# Designing a minibinder against a bacterial acyltransferase

Target acyltransferase: MNDLTSQPLDRQTRTIPPNVQVGLNSVINHDERCFARFQSRVNPALLVGENCTLDYVHFALGEAARVEIGNYCYLTSVILLCEQEISIGNYVVLGWNTTIADTDFHPIAPAERIADAIACSPLGKGRLRPPVMRQPVIIEDDVWVGPNVTILKGVRIGAGAWIEAGALVTRNIPPCSRVMGNPAQVIGEVEA

Starting binder: MKEYPKRRIEIEVLEEGDDYVIVEAKMINPETEEILAEQRARVTRNPDGSLTLEIISESNPSNSEYALLRLAMFITAQAWRIFFFRR

This is the structural model for those sequences.
């Protein structure tokens, strides 16, 4: 986990992939690991709006994946595992060590798991991964997500929701809901 | 299910010093232009790299308990960008 007090990156010493678009006054503070698994060929594969602060976000995008982040978002030490689509609205806060994944990560069947492991290994260059279930994740405006949260494929988090630290979000969350737990349960409403 | 009302956040840097900034943030209803909450704060960069936020003034006509917390986060993020990542 990166220290939030780490020195800022020189804007010119580390390259961001050419299919990343970043709006005015947004900052992406990153090291070599943040884009190590960025394999998307979509253009733009990552679209970041204006006035965002992305601090050591790991962008693990598969070849056809696209991630969109709106305006005034604050993400710190977040992992985005995207094989299809992750959409984040405006004014969203994601706390440290939070993971959003639009995929099951690996196939369920044993033979496919073996093929997938080989394709992901150094010896697997050029091999296609077996199909894995994927469903877009959508985080609507003004959502506040605490640290150590995991958000799984196909989840839509409604506007204004508040996700407590440590939650495992496996189902859609209604707007203005406060949720907690593993699996996450609605425990109240958040006054907007 | 309650419909989520839209919000607009306006952020203005009022003053910049070597190790501090004064930032004002407002939460606005974009349909009526009503100010739902506002906060002005001084953010100081401490020698160890941490930030200290001191509220100069604030108001919360909406009485939302989360409105002021959200404004403080945006003020802190703006100061952090200025201190560490000015474009």
């Amino acid at each position: 986990m990166n220290d939030l007090t780490s020195q800022p990156l020189d804007r010119q010493t580390r390259t961001i992939p050419p299919n990343v678009q970043v709006g005015l006054n947004s900052v992406i503070n990153h090291d070599e690991r943040c884009f190590a698994r960025f394999q998307s060929r979509v253009n733009p594969a990552l679209l970041v709006g204006e006035n965002c602060t992305l601090d050591y976000v790991h962008f693990a995008l598969g070849e056809a994946a696209r991630v969109e982040i709106g305006n005034y978002c604050y993400l710190t030490s977040v992992i985005l595992l995207c094989e299809q689509e992750i959409s984040i609205g405006n004014y969203v806060v994601l706390g440290w060590n939070t993971t959003i994944a639009d995929t099951d990560f690996h196939p369920i069947a044993p033979a496919e798991r073996i093929a997938d492991a080989i394709a992901c290994s150094p010896l697997g260059k050029g091999r296609l991964r077996p199909p894995v279930m994927r469903q877009p994740v959508i985080i609507e405006d003004d959502v506040w997500v605490g640290p150590n949260v995991t958000i799984l494929k196909g989840v839509r988090i409604g506007a204004g929701a508040w996700i407590e630290a440590g939650a495992l979000v496996t189902r859609n969350i209604p707007p203005c809901s406060r949720v907690m737990g593993n699996p996450a349960q609605v425990i109240g409403e958040v006054e907007a | 299910m309650k419909e989520y009302p839209k919000r607009r956040i306006e952020i203005e840097v009022l003053e910049e010093g070597d190790d501090y900034v004064i930032v004002e943030a407002k939460m606005i209803n974009p349909e009526t232009e009503e100010i739902l909450a506002e906060q002005r704060a001084r953010v100081t960069r401490n020698p160890d790299g941490s930030l200290t936020l001191e509220i100069i003034s604030e108001s919360n006509p909406s009485n939302s308990e989360y409105a002021l917390l959200r404004l403080a986060m945006f003020i802190t993020a703006q100061a952090w960008r200025i201190f560490f990542f000015r474009r």

All structures and outcomes here are computed predictions, and none is an experimental measurement.

## The binder helix near target Asp142 and Val27

In trial 1, for L69A, R70Q and F85I, the model expects binding to fall sharply. In the parent sequence, Leu69 and Arg70 lie against target Trp144, Arg70 forms a salt bridge and a backbone hydrogen bond with target Asp142, and Phe85 covers target Val27 and Asn29. The replacements remove charge and bulk together, and the variant cannot be placed reliably.

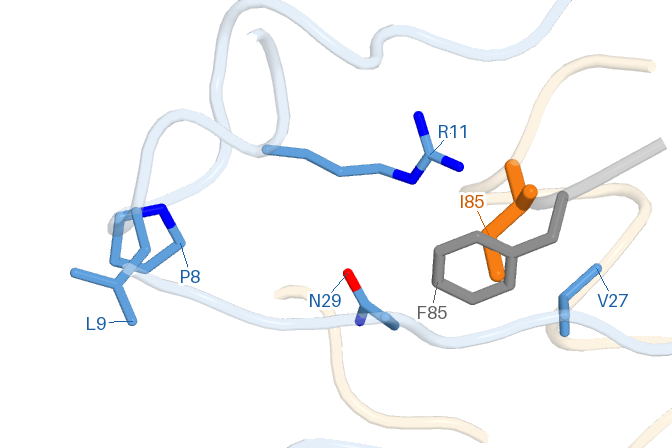
F85I near target Arg11, Val27 and Asn29, with the old side chain gray, the new one orange and target residues blue. Throughout, dashed lines are the polar contacts of just the one model drawn; a bond that most other predictions lack is treated as absent in the text.

Trial 2 reports on R8V and R70H: predicted binding worsens. Binder Arg8 only grazes target Tyr91, so Arg70 is the likelier loss, since histidine is shorter and mostly uncharged, a poor partner for target Asp142. No dependable pose emerges to confirm this.

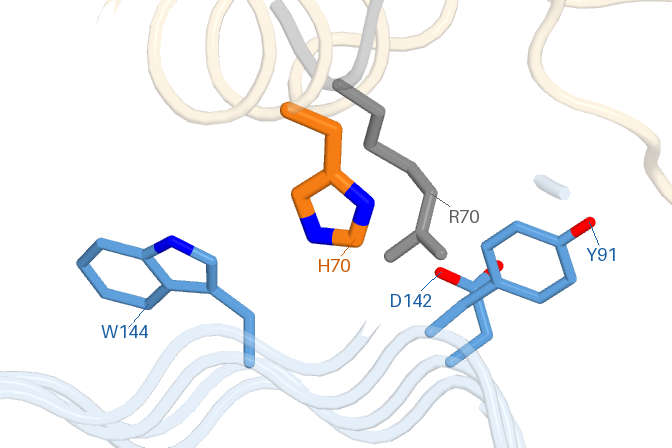
R70H near target Tyr91, Asp142 and Trp144.

Trial 3 assesses F84Y and F85Q; the binder is predicted to perform like the parent sequence, which is retained. Binder Tyr84 reaches target Val27 and Asn29, where Phe84 has no stable contact, while Gln85 gives up most of Phe85's hold on that patch. The effects may cancel.

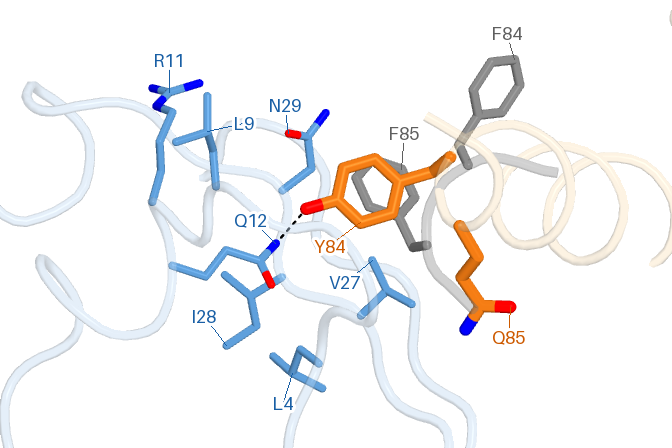
F84Y and F85Q near target Arg11, Val27 and Asn29.

Judged against the parent sequence, Y4K, R70L and R86D in trial 4 confer greatly diminished predicted binding. Binder Tyr4 hydrogen-bonds to target Asp142 and rests against Ala159, Gly160 and Cys176, whereas binder Arg86 has no lasting contact. Replacing both Tyr4 and Arg70 takes away Asp142's partners, which may explain why the pose becomes uncertain.

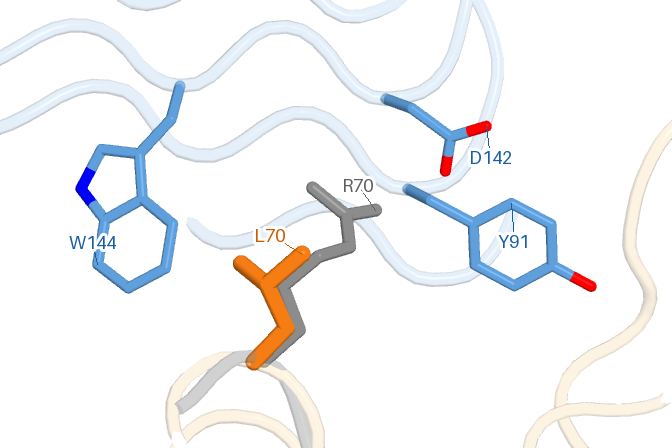
R70L, overlaid on the earlier pose, near target Tyr91, Asp142 and Trp144.

With Y66H, R70T and R87K in trial 5, predicted binding goes down, and the binder has no trustworthy placement. Binder Arg87 only brushes target Asn25. The likelier costs are a smaller, more polar ring at 66, against target Trp162 and Val190, and a threonine that cannot reproduce Arg70's salt bridge.

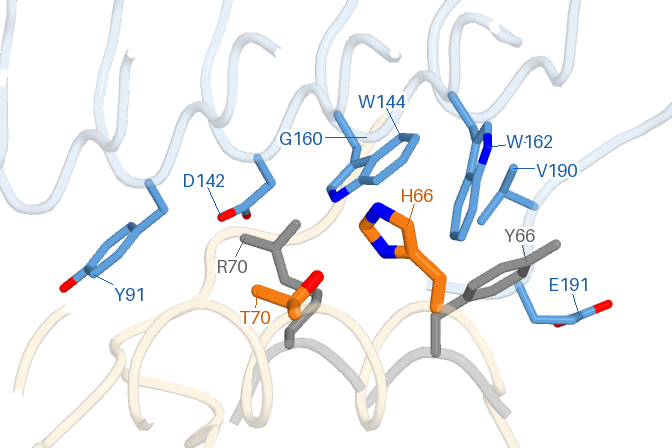
Y66H and R70T near target Asp142, Trp144, Trp162 and Val190.

## The target strands around Tyr74 and Asp55

For M73V and F85L in trial 6, the model expects binding to hold, and the parent sequence stays. Binder Val73 keeps Met73's contact with target Trp144 and trades Tyr74 for Val93. Binder Leu85 keeps target Asn29 but loses Val27. Both positions appear to tolerate smaller hydrophobic side chains.

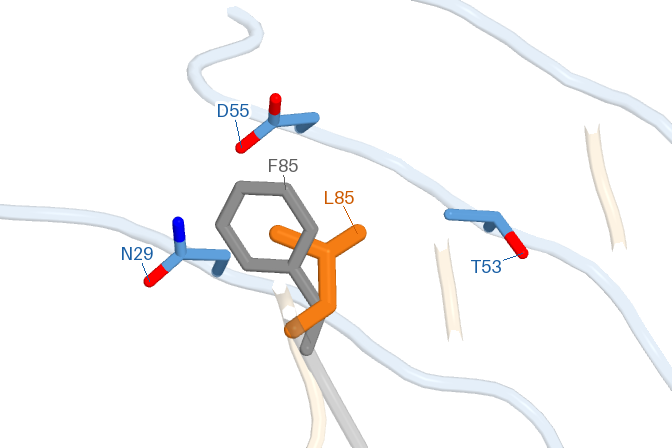
F85L near target Asn29, Thr53 and Asp55, with the old binder overlaid on the new pose.

Trial 7 concerns L51F, M73H and W80K: predicted binding improves greatly, and this becomes the parent sequence. Binder Trp80 simply lies against target Thr53 and Asp55, whereas Lys80 forms a salt bridge with Asp55 and a hydrogen bond to Tyr74, still touching Thr53. Binder His73 adds target Val93 to Met73's contacts with Tyr74 and Trp144. Binder position 51 has no stable target contact either way. Pairing the aspartate with a positive charge is a plausible gain, though no replacement is isolated.

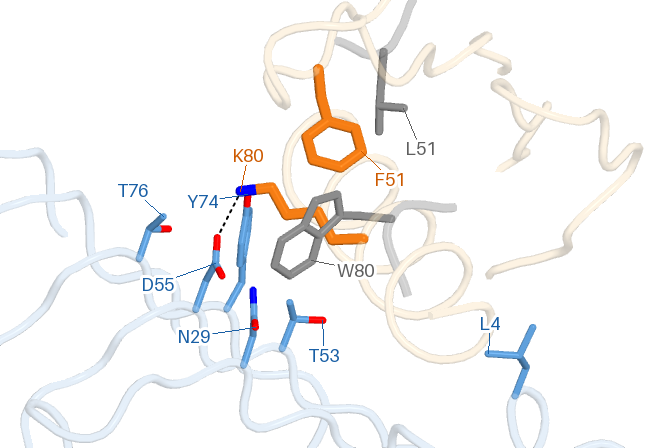
W80K and L51F, with target Thr53, Asp55 and Tyr74.

Trial 8 assesses K2I and K80F; the binder is predicted to underperform the parent sequence. Binder Phe80 spreads over target Val27, Asn29, Thr53 and Asp55 but cannot make lysine's salt bridge or hydrogen bond. Binder Ile2 also forfeits Lys2's salt bridge with target Glu189. Nonpolar contact seems a poor exchange for these charge pairs.

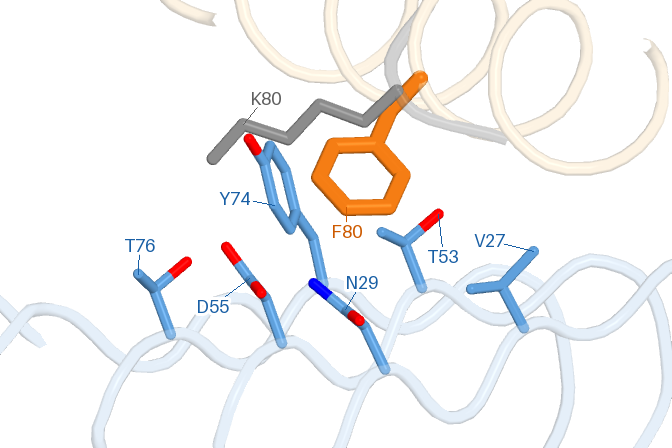
K80F near target Val27, Asn29, Thr53, Asp55 and Tyr74.

## Target Asp142, Tyr91 and Thr53

Against the parent sequence, R7S and R70E in trial 9 confer much weaker predicted binding, with no credible pose. Binder Arg7 only skims target Asp142, Gly160 and Ala192, but Arg70 pairs with Asp142 and touches Trp162. Glutamate there would probably repel the aspartate.

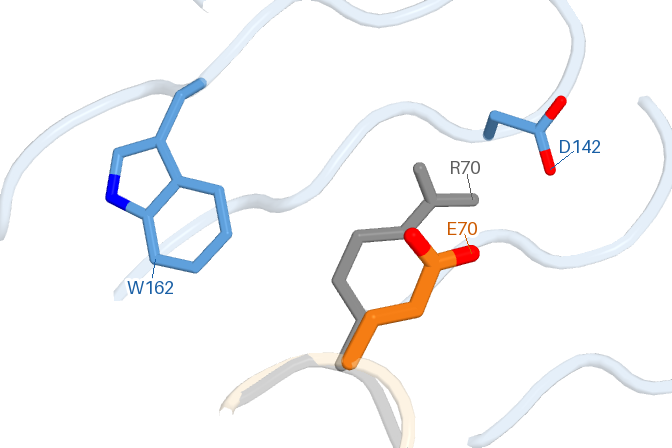
R70E, overlaid on the earlier pose, near target Asp142 and Trp162.

With I9F, R70Y and A77E in trial 10, predicted binding goes far down and the pose is unresolved. Binder Ile9 sits against target Tyr91, while Ala77 touches target Tyr74 and hydrogen-bonds through its backbone to Thr53. Larger residues may crowd both sites, and Tyr70 cannot supply the salt bridge to target Asp142.

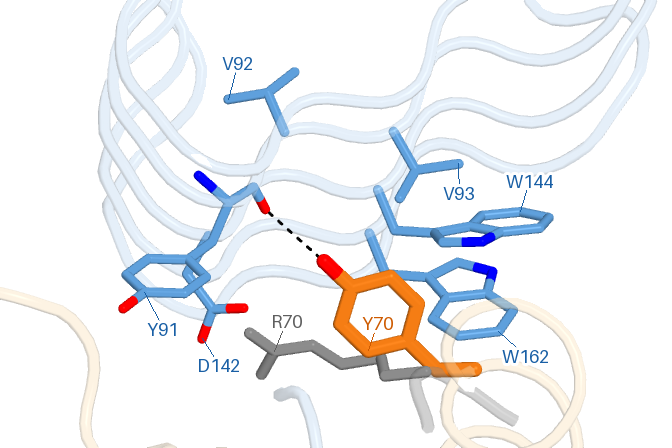
R70Y near target Tyr91, Asp142, Trp144 and Trp162.

For F74V and R81F in trial 11, the model expects binding to fall steeply and settles on no reliable pose. Binder Phe74 covers target Tyr91 and Val93, which the smaller valine may not span. Binder Arg81 lies along target Val27 and hydrogen-bonds to Thr53 and the Asn51 backbone, bonds a phenylalanine side chain cannot make. Either loss could be responsible.

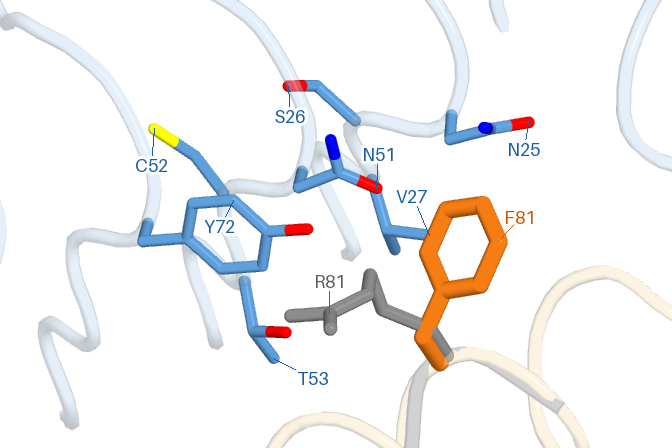
R81F, overlaid on the earlier pose, near target Val27, Asn51 and Thr53.

## The middle of the helix and target Tyr74

Trial 12 reports on H73F and K80W: predicted binding worsens greatly. Binder Phe73 touches the same target residues as His73, namely Tyr74, Val93 and Trp144. Binder Trp80 meets target Val27 and Thr53 but loses the bonds to Asp55 and Tyr74, and binder Ala77 loses its hydrogen bond to Thr53. This points toward Lys80, although histidine's polarity may matter too.

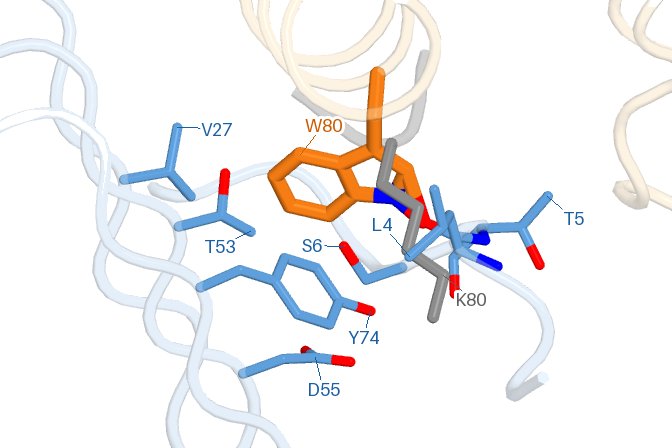
K80W near target Val27, Thr53, Asp55 and Tyr74.

Trial 13 assesses A77T and K80R; the binder is predicted to fall far short of the parent sequence. Binder Arg80 keeps the positive charge yet makes no stable target contact. Binder Thr77 still touches target Tyr74 but lacks the backbone hydrogen bond to Thr53. Charge alone appears insufficient: arginine may fit poorly, or the branched threonine may disturb the helix's seating.

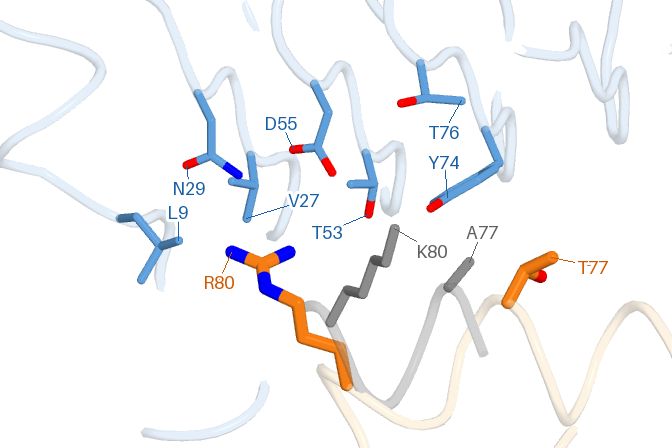
K80R and A77T near target Thr53, Asp55 and Tyr74.

## Target Trp144, Trp162 and Asn29

Judged against the parent sequence, Y66L and F84Y in trial 14 confer improved predicted binding, and both are carried forward. Binder Leu66 keeps Tyr66's contacts with target Trp162 and Val190 and adds Trp144, as does binder Leu69. Binder Phe84 already touches target Val27 and Asn29 in this parent, and Tyr84's hydroxyl adds hydrogen bonds to Asn29 and Asp55. Either replacement could contribute. F84Y brings no net gain in trial 3, but there it accompanies F85Q in a different parent.

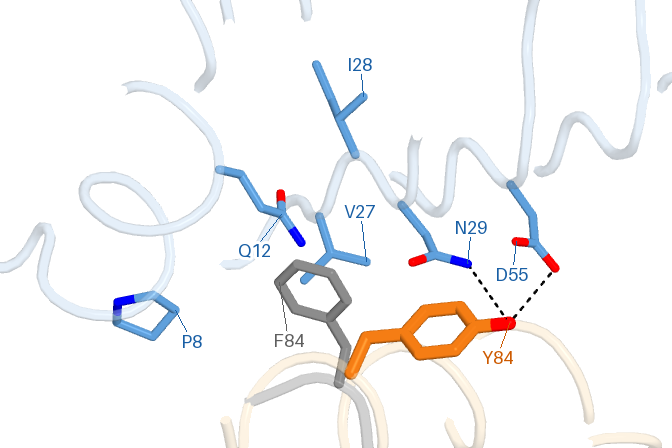
F84Y near target Val27, Asn29 and Asp55.

With E3K and L69R in trial 15, predicted binding goes down. Binder position 3 has no stable target contact before or after. Binder Leu69 nestles against target Trp144 and Trp162, which Arg69 only grazes, suggesting that these rings prefer a compact hydrophobic partner.

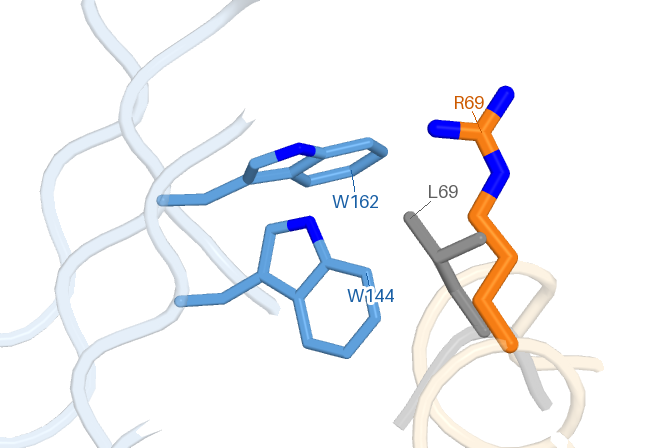
L69R near target Trp144 and Trp162.

For P5I and L69R in trial 16, the model expects binding to fall. Binder Ile5 gives up only Pro5's faint contact with target Cys176. Binder Arg69 touches target Trp162 but not Trp144. Nearby, binder Arg70 swaps its salt bridge for hydrogen bonds to the backbone of target Asp142 and Gly160, and binder His73 loses a hydrogen bond to Trp144. Shared with trial 15, L69R is the probable cause.

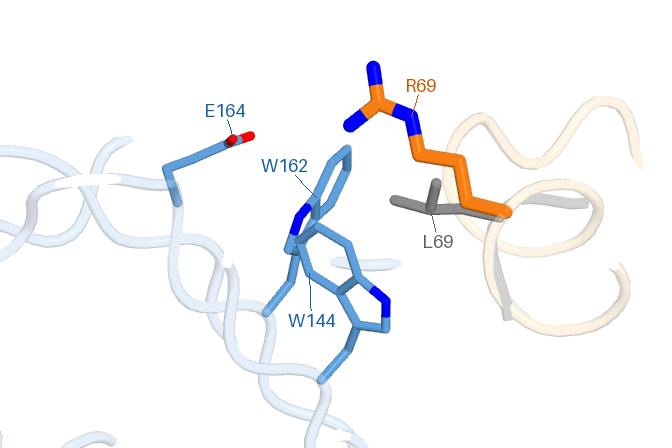
L69R near target Trp144, Trp162 and Glu164.

## What the target wants

The best design comes from trial 14. It carries L51F, Y66L, M73H, W80K and F84Y, and is predicted to bind far better than the starting binder.

Final binder: MKEYPKRRIEIEVLEEGDDYVIVEAKMINPETEEILAEQRARVTRNPDGSFTLEIISESNPSNSELALLRLAHFITAQAKRIFYFRR

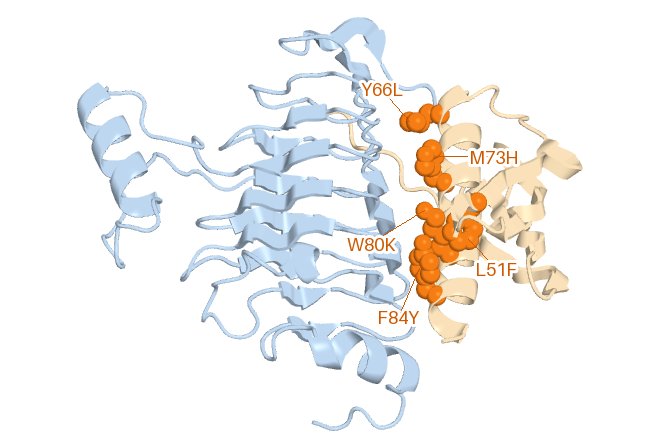
The final complex, with the target pale blue, the binder pale orange and side chains that differ from the start as orange spheres.

The predictions favor a helix that pairs positive charges with the target's aspartates: binder Arg70 with Asp142, also held by binder Tyr4, and binder Lys80 with Asp55. Every variant lacking Arg70 fares worse, though each carries other replacements too.

Around these pairs, the predictions favor binder leucines at 66 and 69 against target Trp144 and Trp162, His73 beside target Tyr74 and Trp144, Phe74 over target Tyr91 and Val93, and a small alanine at 77. Binder Arg81 and Tyr84 supply hydrogen bonds to target Asn51, Thr53, Asn29 and Asp55, while binder position 85 appears tolerant.

On this evidence, drawn from combined replacements, the changes to avoid are neutral or acidic residues at 70, aromatics or arginine at 80, arginine at 69, added bulk at 77, and giving up Phe74 and Arg81 together.